The target was an HTH cro/C1-type domain-containing protein.

Target sequence: MVREPLTQEQIQRGRTLGALLRRARADRTMVDVARDSGISVETLRKIEGGRIPTPAFFTIAAVAATLGLSLDDLLARTDDSLSPHRDVAV

Starting antibody Fv, with each chain numbered sequentially: VH: QVQLVQSGAEVKKPGASVKVSCKASGYDSKYDNMNWMRQAPGQGLEWMGWIDLDNGSTTYADKFQGRVTFTLDTSISTAYMELSRLRSDDTAVYYCARSFLFTGQLEYWGQGTLVTVSS VL: DVVMTQSPLSLPVTLGQPASISCRSSQSLQNSPGVYYLHWYLQKPGQSPQLLIYLGKHRRSGVPDRFSGSGSGTDFTLKISRVEAEDVGVYYCMQTMQLRYTFGQGTKLEIK

A model of the two together, with the target as the first chain:
């Protein structure tokens, strides 16, 4: 079965989420945040780098709680359904 | 790294207005607020409000509502605070400081701008 | 508004001795264990304030490890394990749990 390719919107949403979480981590280490979130450092690194465009809900909830963010905060700044869209030239 | 440089000291008469600038060097303002605080001589810090550096929305502390305006000029990475109808008890050092939008800690501070209001 | 109350307001300390500053809020500053919307700043003489501790307990990069933050709910403490001459200044707590952000009155630390 062929898996559907990710849309540009999904890719950008993952990058936006990753950038927000990295900003929220500030000068805390990935090791400490990953430990407090109950995930591996490698998983956190991929999330922050936008390499998991659709991460598991409970993983994101744990990271957000560690960083002092609500899920509503994340959705307000990663939901691009209200943002202007630009066509990508192909 | 973020650096905040404020405009120079000002001397004003009662009833005038003052506009203090805060120029940011450094990049990426998408998740940050620019906060304004003041500190009267020998007194503590007082939060005046913020402007969202991404969308320009403002929040003012009630004490300053109607007298203060925050604006942005994104073309030169500069935030402004304008305080009108100045009184002698508005004499203070005014600070800009940048915070993370959601957790609010003031991570980077300008050097301060002394505004003296005297007749 | 959340009222922030610091004590003491004046804190003379002998060099090399510990110091402790209390900050009490009129409302809880936490939504979950371990995350507190309470921050500590130091304003050295003639300087802008600088962030020391954020979210109750996290030291800002470059802040010496003799500074620590602790507390929960409405009661928070900044501790300095051994006071040095460079620690002189006014310490402020600040809450960001609710809009309008509010500061404590400040604690002036002096060497006696």
């Amino acid at each position: 079965m062929v898996r559907e390719p990710l849309t540009q919107e999904q890719i950008q949403r993952g990058r936006t989420l990753g950038a927000l979480l990295r900003r929220a981590r500030a000068d805390r280490t990935m090791v400490d945040v990953a430990r407090d979130s109950g995930i591996s450092v490698e998983t956190l690194r991929k999330i922050e780098g936008g390499r998991i465009p659709t991460p598991a809900f409970f993983t994101i909830a744990a990271v957000a709680a560690t960083l002092g963010l609500s899920l509503d905060d994340l959705l307000a700044r990663t939901d691009d359904s209200l943002s202007p869209h630009r066509d990508v030239a192909v | 790294q973020v650096q905040l440089v404020q405009s120079g000291a000002e001397v004003k008469k009662p009833g005038a207005s003052v506009k203090v600038s805060c120029k940011a060097s450094g990049y990426d303002s998408k998740y940050d607020n620019m906060n304004w605080m003041r500190q009267a001589p020998g007194q503590g810090l007082e939060w005046m409000g913020w402007i969202d550096l991404d969308n320009g929305s403002t929040t003012y502390a009630d004490k300053f509502q109607g007298r203060v305006t925050f604006t942005l000029d994104t073309s030169i990475s500069t935030a402004y605070m304008e305080l009108s109808r100045l009184r002698s008890d508005d004499t203070a050092v005014y600070y800009c400081a940048r915070s993370f939008l959601f957790t609010g800690q003031l991570e980077y501070w300008g050097q301060g701008t002394l505004v003296t209001v005297s007749s | 508004d959340v009222v922030m109350t610091q004590s003491p307001l004046s804190l003379p300390v002998t060099l090399g001795q510990p110091a402790s500053i209390s900050c009490r809020s009129s409302q809880s500053l936490q939504n979950s264990p371990g995350v507190y919307y309470l921050h500590w700043y130091l304003q050295k003489p003639g300087q802008s304030p600088q962030l020391l501790i954020y979210l109750g307990k996290h030291r800002r990069s470059g802040v010496p490890d003799r500074f620590s933050g602790s507390g929960s709910g409405t009661d928070f403490t900044l501790k300095i394990s051994r006071v040095e001459a460079e620690d002189v200044g006014v310490y402020y707590c600040m809450q960001t749990m609710q809009l309008r952000y509010t500061f404590g009155q400040g604690t002036k630390l002096e060497i006696k």

All structures and effects reported here came from computed assessments of the interface, and none was measured.

The first mutant changed heavy phenylalanine 102 to tyrosine. This CDR-H3 ring lay against target Leu20, Leu69, Asp73 and Arg77. The predicted affinity conferred by tyrosine trailed far behind that of the parent sequence. The mutant could not be placed reliably on the target, so its contacts were unknown. Since tyrosine adds only a hydroxyl, I inferred that the site between the two leucines had little room for an extra polar group.

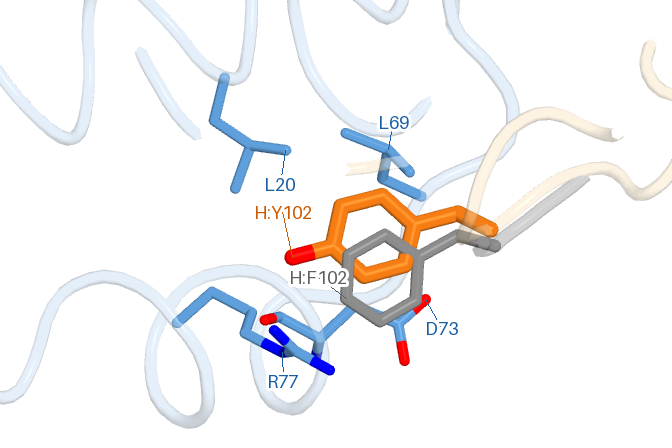
Heavy phenylalanine 102 (gray) to tyrosine (orange), overlaid on the parent pose, with target Leu20, Leu69, Asp73 and Arg77 in blue. Only one of the repeated predictions is pictured each time, with dashes for its possible hydrogen bonds; the discussion ignores those that don't recur across predictions.

Next came light arginine 60 to glutamate, in CDR-L2, where the arginine formed a salt bridge with target Asp27. My guess from the modelling was that this substitution greatly weakened binding. No dependable binding geometry emerged. Reversing the charge would remove the bridge and put two carboxylates near each other, which could account for the loss.

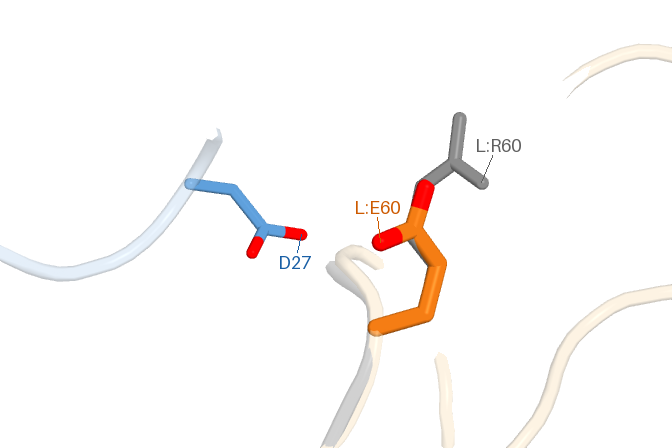
Light arginine 60 to glutamate, overlaid on the parent pose beside target Asp27.

A double mutant combined heavy aspartate 32 to glycine, in CDR-H1, with heavy aspartate 52 to isoleucine, in CDR-H2. The aspartates formed salt bridges with target Arg23 and Arg77, respectively. The paired substitutions sharply reduced predicted affinity for the target and left the arrangement of the complex uncertain. Taking an acidic partner from each arginine was the likely cause, although the two effects could not be separated.

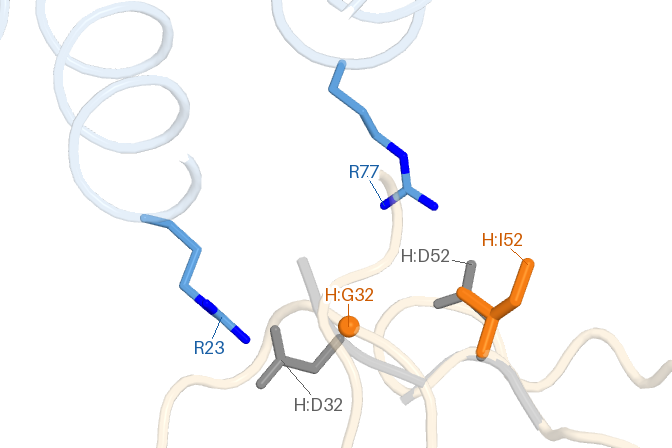
Heavy aspartate 32 to glycine and aspartate 52 to isoleucine, overlaid on the parent pose with target Arg23 and Arg77.

Light arginine 60 to asparagine replaced the salt-bridge partner of target Asp27 with a short, neutral amide. Following this substitution, the antibody was predicted to bind far more weakly, with no well-defined position on the target. Asparagine brings no charge repulsion, so the simplest explanation for both this mutant and the glutamate one was that target Asp27 needed the reach and positive charge of the arginine.

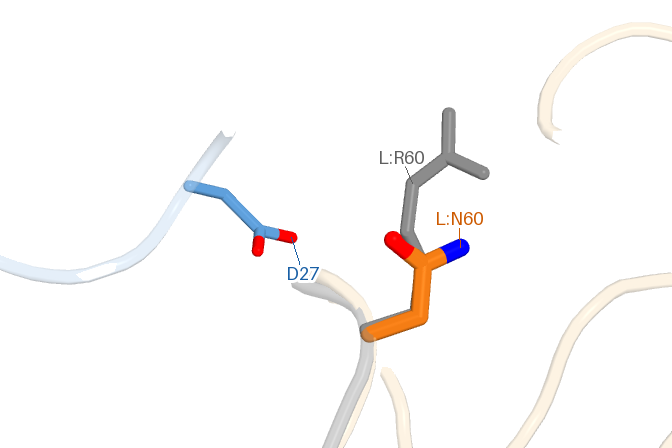
Light arginine 60 to asparagine, superimposed on the parent pose near target Asp27.

In CDR-H1, heavy lysine 30 to threonine altered a residue that hydrogen-bonded to target Arg77 through its backbone. The computed affinity with threonine roughly equalled that of the parent sequence, and lysine was retained. Heavy Thr30 only grazed target Arg77. Neither the lysine side chain nor that hydrogen bond seemed to contribute much.

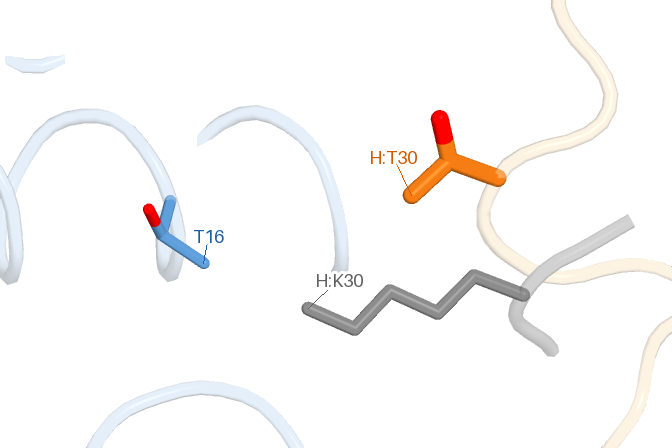
Heavy lysine 30 to threonine, shown with target Thr16.

Heavy phenylalanine 102 to glutamate was paired with light histidine 58 to tyrosine. The phenylalanine occupied the patch around target Leu20 and Leu69, while the CDR-L2 histidine rested on target Arg28 and hydrogen-bonded to it. My reading of the prediction was that the pair severely weakened binding. There was no trustworthy complex to inspect. A carboxylate beside two leucines and target Asp73 seemed a poor match, but losing the histidine could also have mattered.

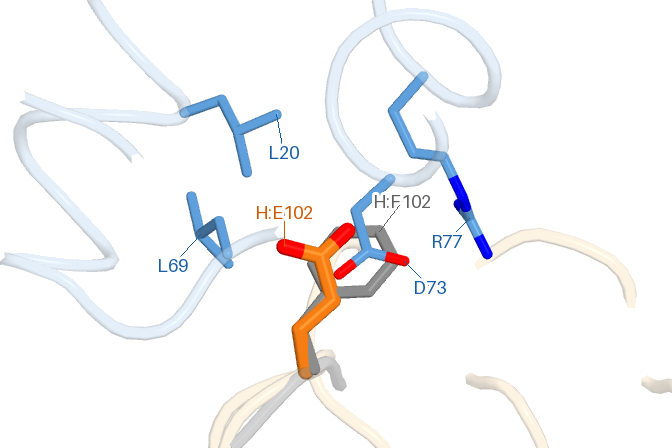
Heavy phenylalanine 102 to glutamate, overlaid on the parent pose among target Leu20, Leu69, Asp73 and Arg77.

Light tyrosine 37 to phenylalanine removed the hydroxyl from a CDR-L1 residue that hydrogen-bonded to the backbone of target Gly68. The substitution enhanced predicted affinity, and this mutant became the parent sequence. Light Phe37 made only glancing contact with target Gly68, so the contacts did not explain the gain. Possibly the hydrogen bond had not repaid the cost of stripping water from the hydroxyl.

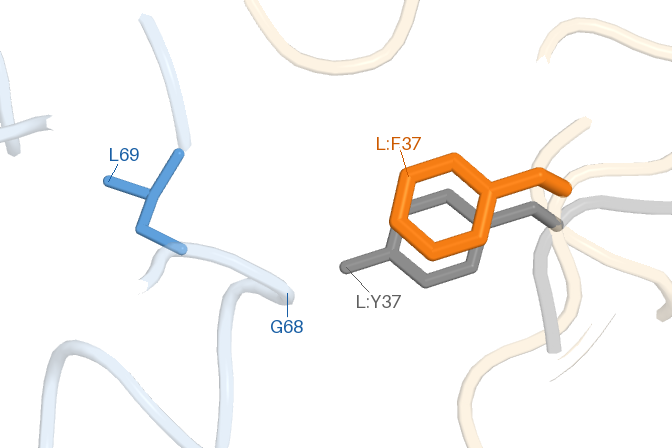
Light tyrosine 37 to phenylalanine, beside target Gly68 and Leu69.

Heavy phenylalanine 100 to tryptophan enlarged a CDR-H3 ring that sat against target Leu20, Arg23, Ala24 and Leu69. Following the substitution, the antibody was expected to bind much more weakly than the parent sequence, and no reliable contacts could be assigned. Tryptophan is also aromatic and largely hydrophobic, so I suspected that its larger ring did not fit against this face of the target helix.

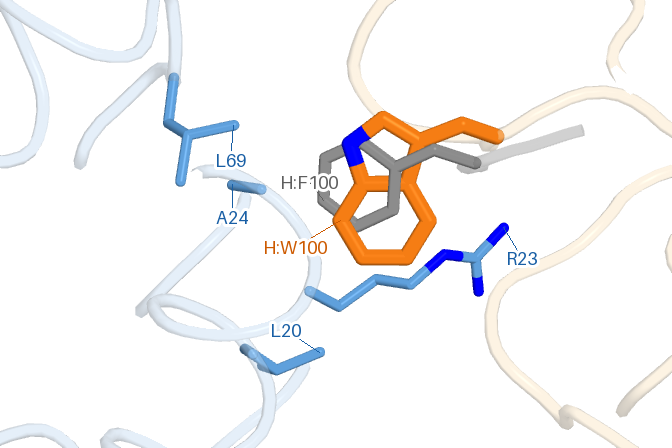
Heavy phenylalanine 100 to tryptophan, with target Leu20, Arg23, Ala24 and Leu69.

Another mutant joined heavy phenylalanine 102 to lysine with light phenylalanine 37 to tyrosine. The heavy ring contacted target Leu20, Leu69, Asp73 and Arg77, and the light ring skimmed target Gly68. The modelled affinity conferred by the pair fell far below that of the parent sequence, and the binding mode was unresolved. The reversion probably gave up the earlier gain, but light Tyr37 had allowed a defined interface in the starting design. I therefore suspected that a charge on the leucine patch did additional harm.

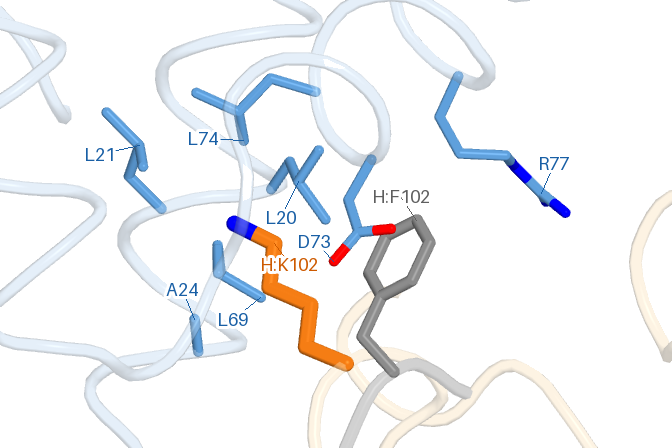
Heavy phenylalanine 102 to lysine, overlaid on the parent pose with target residues including Leu20, Leu69, Asp73 and Arg77.

Heavy phenylalanine 102 to alanine came together with light serine 61 to arginine. The phenylalanine covered the target leucines, and the CDR-L2 serine lay against target Asp27, hydrogen-bonding to it through the serine backbone. My guess, based on the computation, was that these substitutions weakened binding drastically. No convincing placement was found. Alanine would leave the hydrophobic patch mostly bare, and arginine might crowd target Asp27, so either could have been responsible.

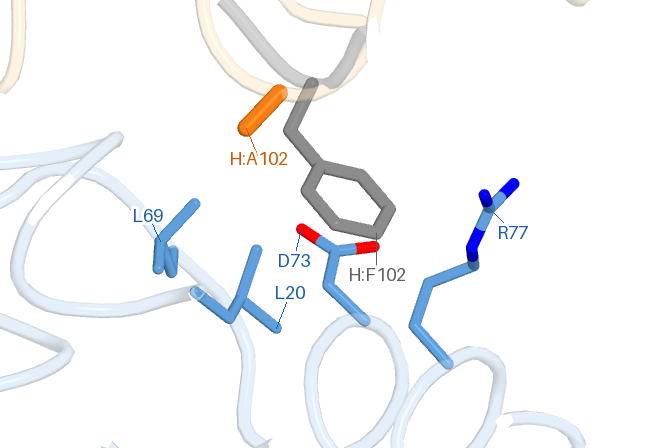
Heavy phenylalanine 102 to alanine, superimposed on the parent pose with target Leu20, Leu69, Asp73 and Arg77.

The next mutant carried heavy tyrosine 31 to phenylalanine and heavy aspartate 54 to tyrosine. In CDR-H1, Tyr31 lay along target Ala19, Leu20 and Arg23, while in CDR-H2, Asp54 formed a salt bridge with target Arg77. The substitutions enhanced predicted affinity, and both entered the parent sequence. Heavy Phe31 kept the old contacts and also reached target Thr16 and Arg77. Heavy Tyr54 packed against target Arg77 and Arg86 in place of the salt bridge. Closer seating of a less polar ring on the helix might have helped, as might aromatic contact with the arginines, but neither was tested alone.

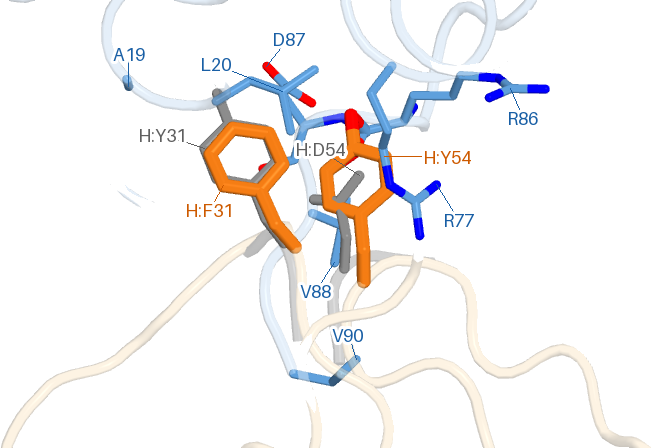
Heavy tyrosine 31 to phenylalanine and aspartate 54 to tyrosine, with target residues including Ala19, Leu20, Arg77 and Arg86.

Heavy tyrosine 54 to glutamate then put an acid where the ring had leaned on target Arg77 and Arg86. Following this substitution, the antibody was predicted to bind about as strongly as before, and tyrosine stayed. Heavy Glu54 formed a salt bridge with target Arg77, so charge pairing and aromatic packing appeared interchangeable here. That hinted that heavy Phe31 lay behind the preceding gain, although glutamate is longer than the original aspartate and could not settle the question.

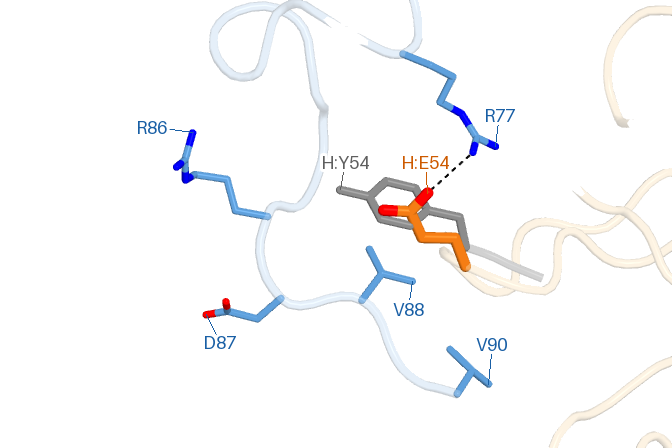
Heavy tyrosine 54 to glutamate, near target Arg77, Arg86, Asp87, Val88 and Val90.

Heavy leucine 53 to proline was combined with light leucine 55 to valine. The CDR-H2 leucine touched target Val90, and the CDR-L2 leucine brushed target Arg28 and Leu67. The predicted affinity conferred by the pair trailed that of the parent sequence by a wide margin. Neither new residue kept a consistent contact, and light Tyr54 lost its hydrogen bond to target Asp27. Proline and the beta-branched valine both restrict the backbone, so either might have distorted a loop that positioned other contact residues.

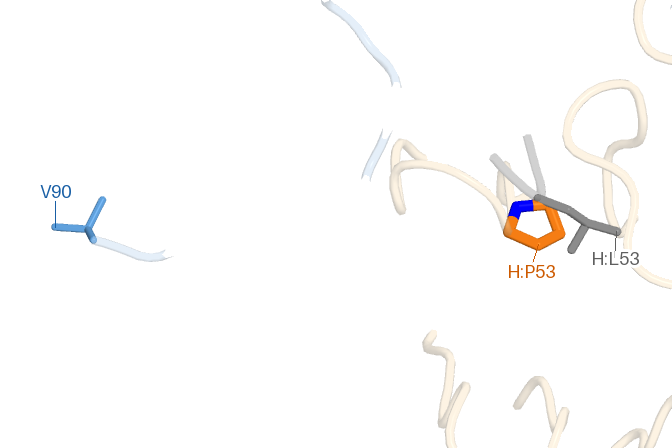
Heavy leucine 53 to proline, shown with target Val90.

A further mutant changed heavy serine 99 to glycine, in CDR-H3, and light arginine 100 to proline, in CDR-L3. The serine scarcely reached target Arg23, and the arginine had no persistent target contact. I took the prediction to mean that the pair strengthened binding, and both were carried forward. The new residues made no additional contacts themselves, but heavy Phe102 gained contact with target Ala76, and heavy Thr103 with target Gly68. Heavy Leu101 came off target Arg77, and light Tyr54 moved its hydrogen bond to the backbone of target Asp27. I inferred an indirect effect on loop shape, which could not be assigned to either substitution.

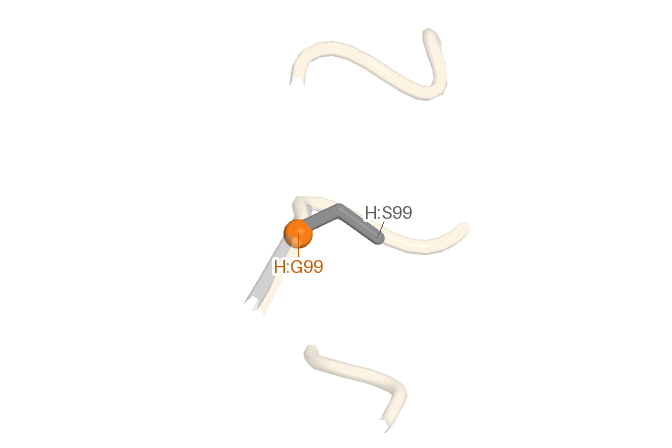
Heavy serine 99 to glycine, with no target residue close enough to be drawn.

Heavy phenylalanine 102 to glutamate was next paired with light serine 32 to glutamine. The ring now contacted target Leu20, Leu69, Asp73, Ala76 and Arg77, whereas the CDR-L1 serine made only marginal contact with target Ala65. The substitutions greatly reduced computed affinity, and the antibody had no clear position on the target. Glutamate at heavy position 102 had now accompanied a large loss with two different partners, which pointed to it without isolating it.

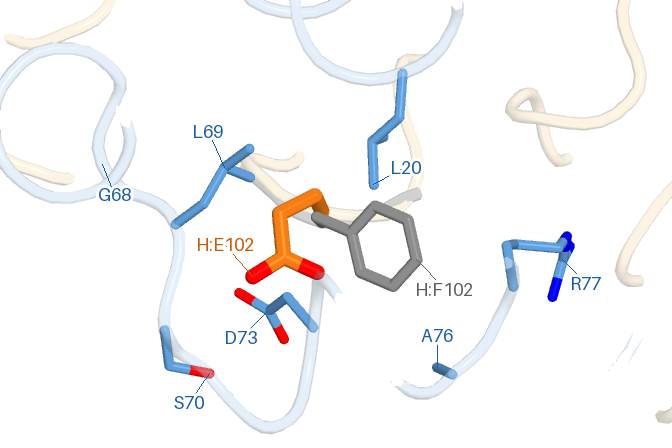
Heavy phenylalanine 102 to glutamate, overlaid on the parent pose with target residues including Leu20, Leu69, Asp73, Ala76 and Arg77.

Heavy phenylalanine 102 to proline came with light tyrosine 54 to leucine. The phenylalanine filled the same leucine-lined site, and the framework tyrosine rested on target Ala26 while hydrogen-bonding to the backbone of target Asp27. Following these substitutions, modelled binding was far weaker. The antibody shifted on the target, and heavy Pro102 reached only target Leu69 and Asp73. Light Leu54 held no stable contact, and heavy Tyr54 separated from target Arg77. Losing aromatic contacts at two separate sites probably loosened the whole interface.

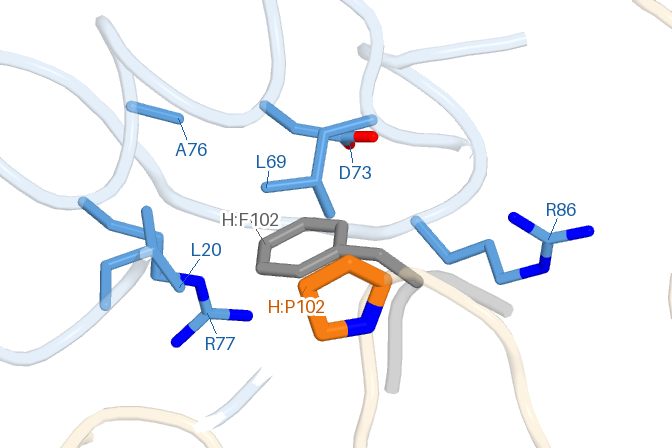
Heavy phenylalanine 102 to proline, with target Leu20, Leu69, Asp73, Ala76, Arg77 and Arg86.

Heavy phenylalanine 102 to lysine was also made alone, replacing the ring that met target Leu20, Leu69, Asp73, Ala76 and Arg77. The predicted affinity conferred by lysine lay far below that of the parent sequence, and no credible complex was obtained. Lysine was thus sufficient for a large loss without the light-chain reversion. Any attraction to target Asp73 apparently could not offset exchanging a flat, nonpolar ring for a charge beside target Leu20, Leu69 and Arg77.

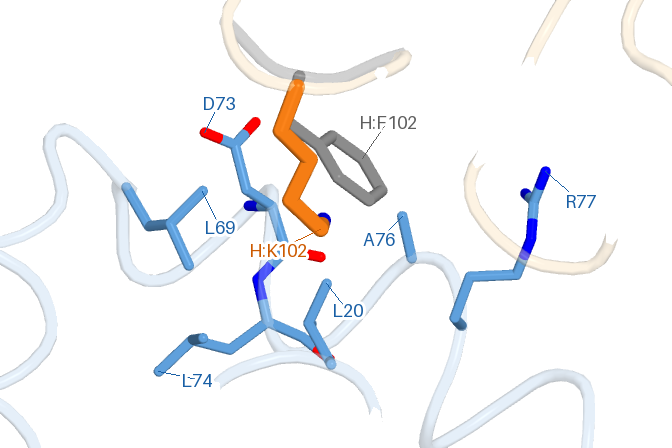
Heavy phenylalanine 102 to lysine, superimposed on the parent pose with target Leu20, Leu69, Asp73, Leu74, Ala76 and Arg77.

The best design in the series carried heavy Phe31, Tyr54 and Gly99 with light Phe37 and Pro100. Its interface was modelled with confidence, and its predicted binding was far stronger than that of the starting design.

Final sequence: VH: QVQLVQSGAEVKKPGASVKVSCKASGYDSKFDNMNWMRQAPGQGLEWMGWIDLYNGSTTYADKFQGRVTFTLDTSISTAYMELSRLRSDDTAVYYCARGFLFTGQLEYWGQGTLVTVSS VL: DVVMTQSPLSLPVTLGQPASISCRSSQSLQNSPGVYFLHWYLQKPGQSPQLLIYLGKHRRSGVPDRFSGSGSGTDFTLKISRVEAEDVGVYYCMQTMQLPYTFGQGTKLEIK

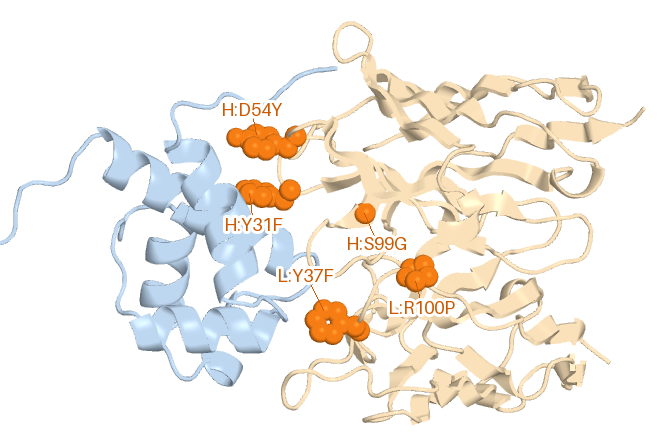
The whole final complex, with the target in pale blue, the antibody in pale orange and the side chains that differ from the start as orange spheres.

Overall, the predictions favored nonpolar aromatic rings on the target surface around Leu20 and Leu69, supplied by phenylalanines at heavy positions 100 and 102, with heavy Phe31 alongside. They also favored complementary charges around that core. Heavy Asp32 and Glu107 paired with target Arg23, heavy Asp52 with target Arg77, and light Arg60 with target Asp27, although only the last was tested alone. Light Tyr54, His58 and Ser61 added packing and hydrogen bonds along the target loop from Ala26 to Arg28.

The edges were more permissive. Heavy position 30 accepted lysine or threonine, and heavy position 54 accepted tyrosine or glutamate. Light position 37 did better with phenylalanine than tyrosine beside target Gly68, and heavy Gly99 and light Pro100 were favored as a pair. The predictions argued against a hydroxyl or a charge at heavy position 102, a larger ring at heavy position 100, and loss of the positive charge at light position 60. On the less direct evidence of double mutants, they also disfavored shrinking heavy Phe102, removing heavy Asp32 and Asp52 together, and combining heavy Pro53 with light Val55.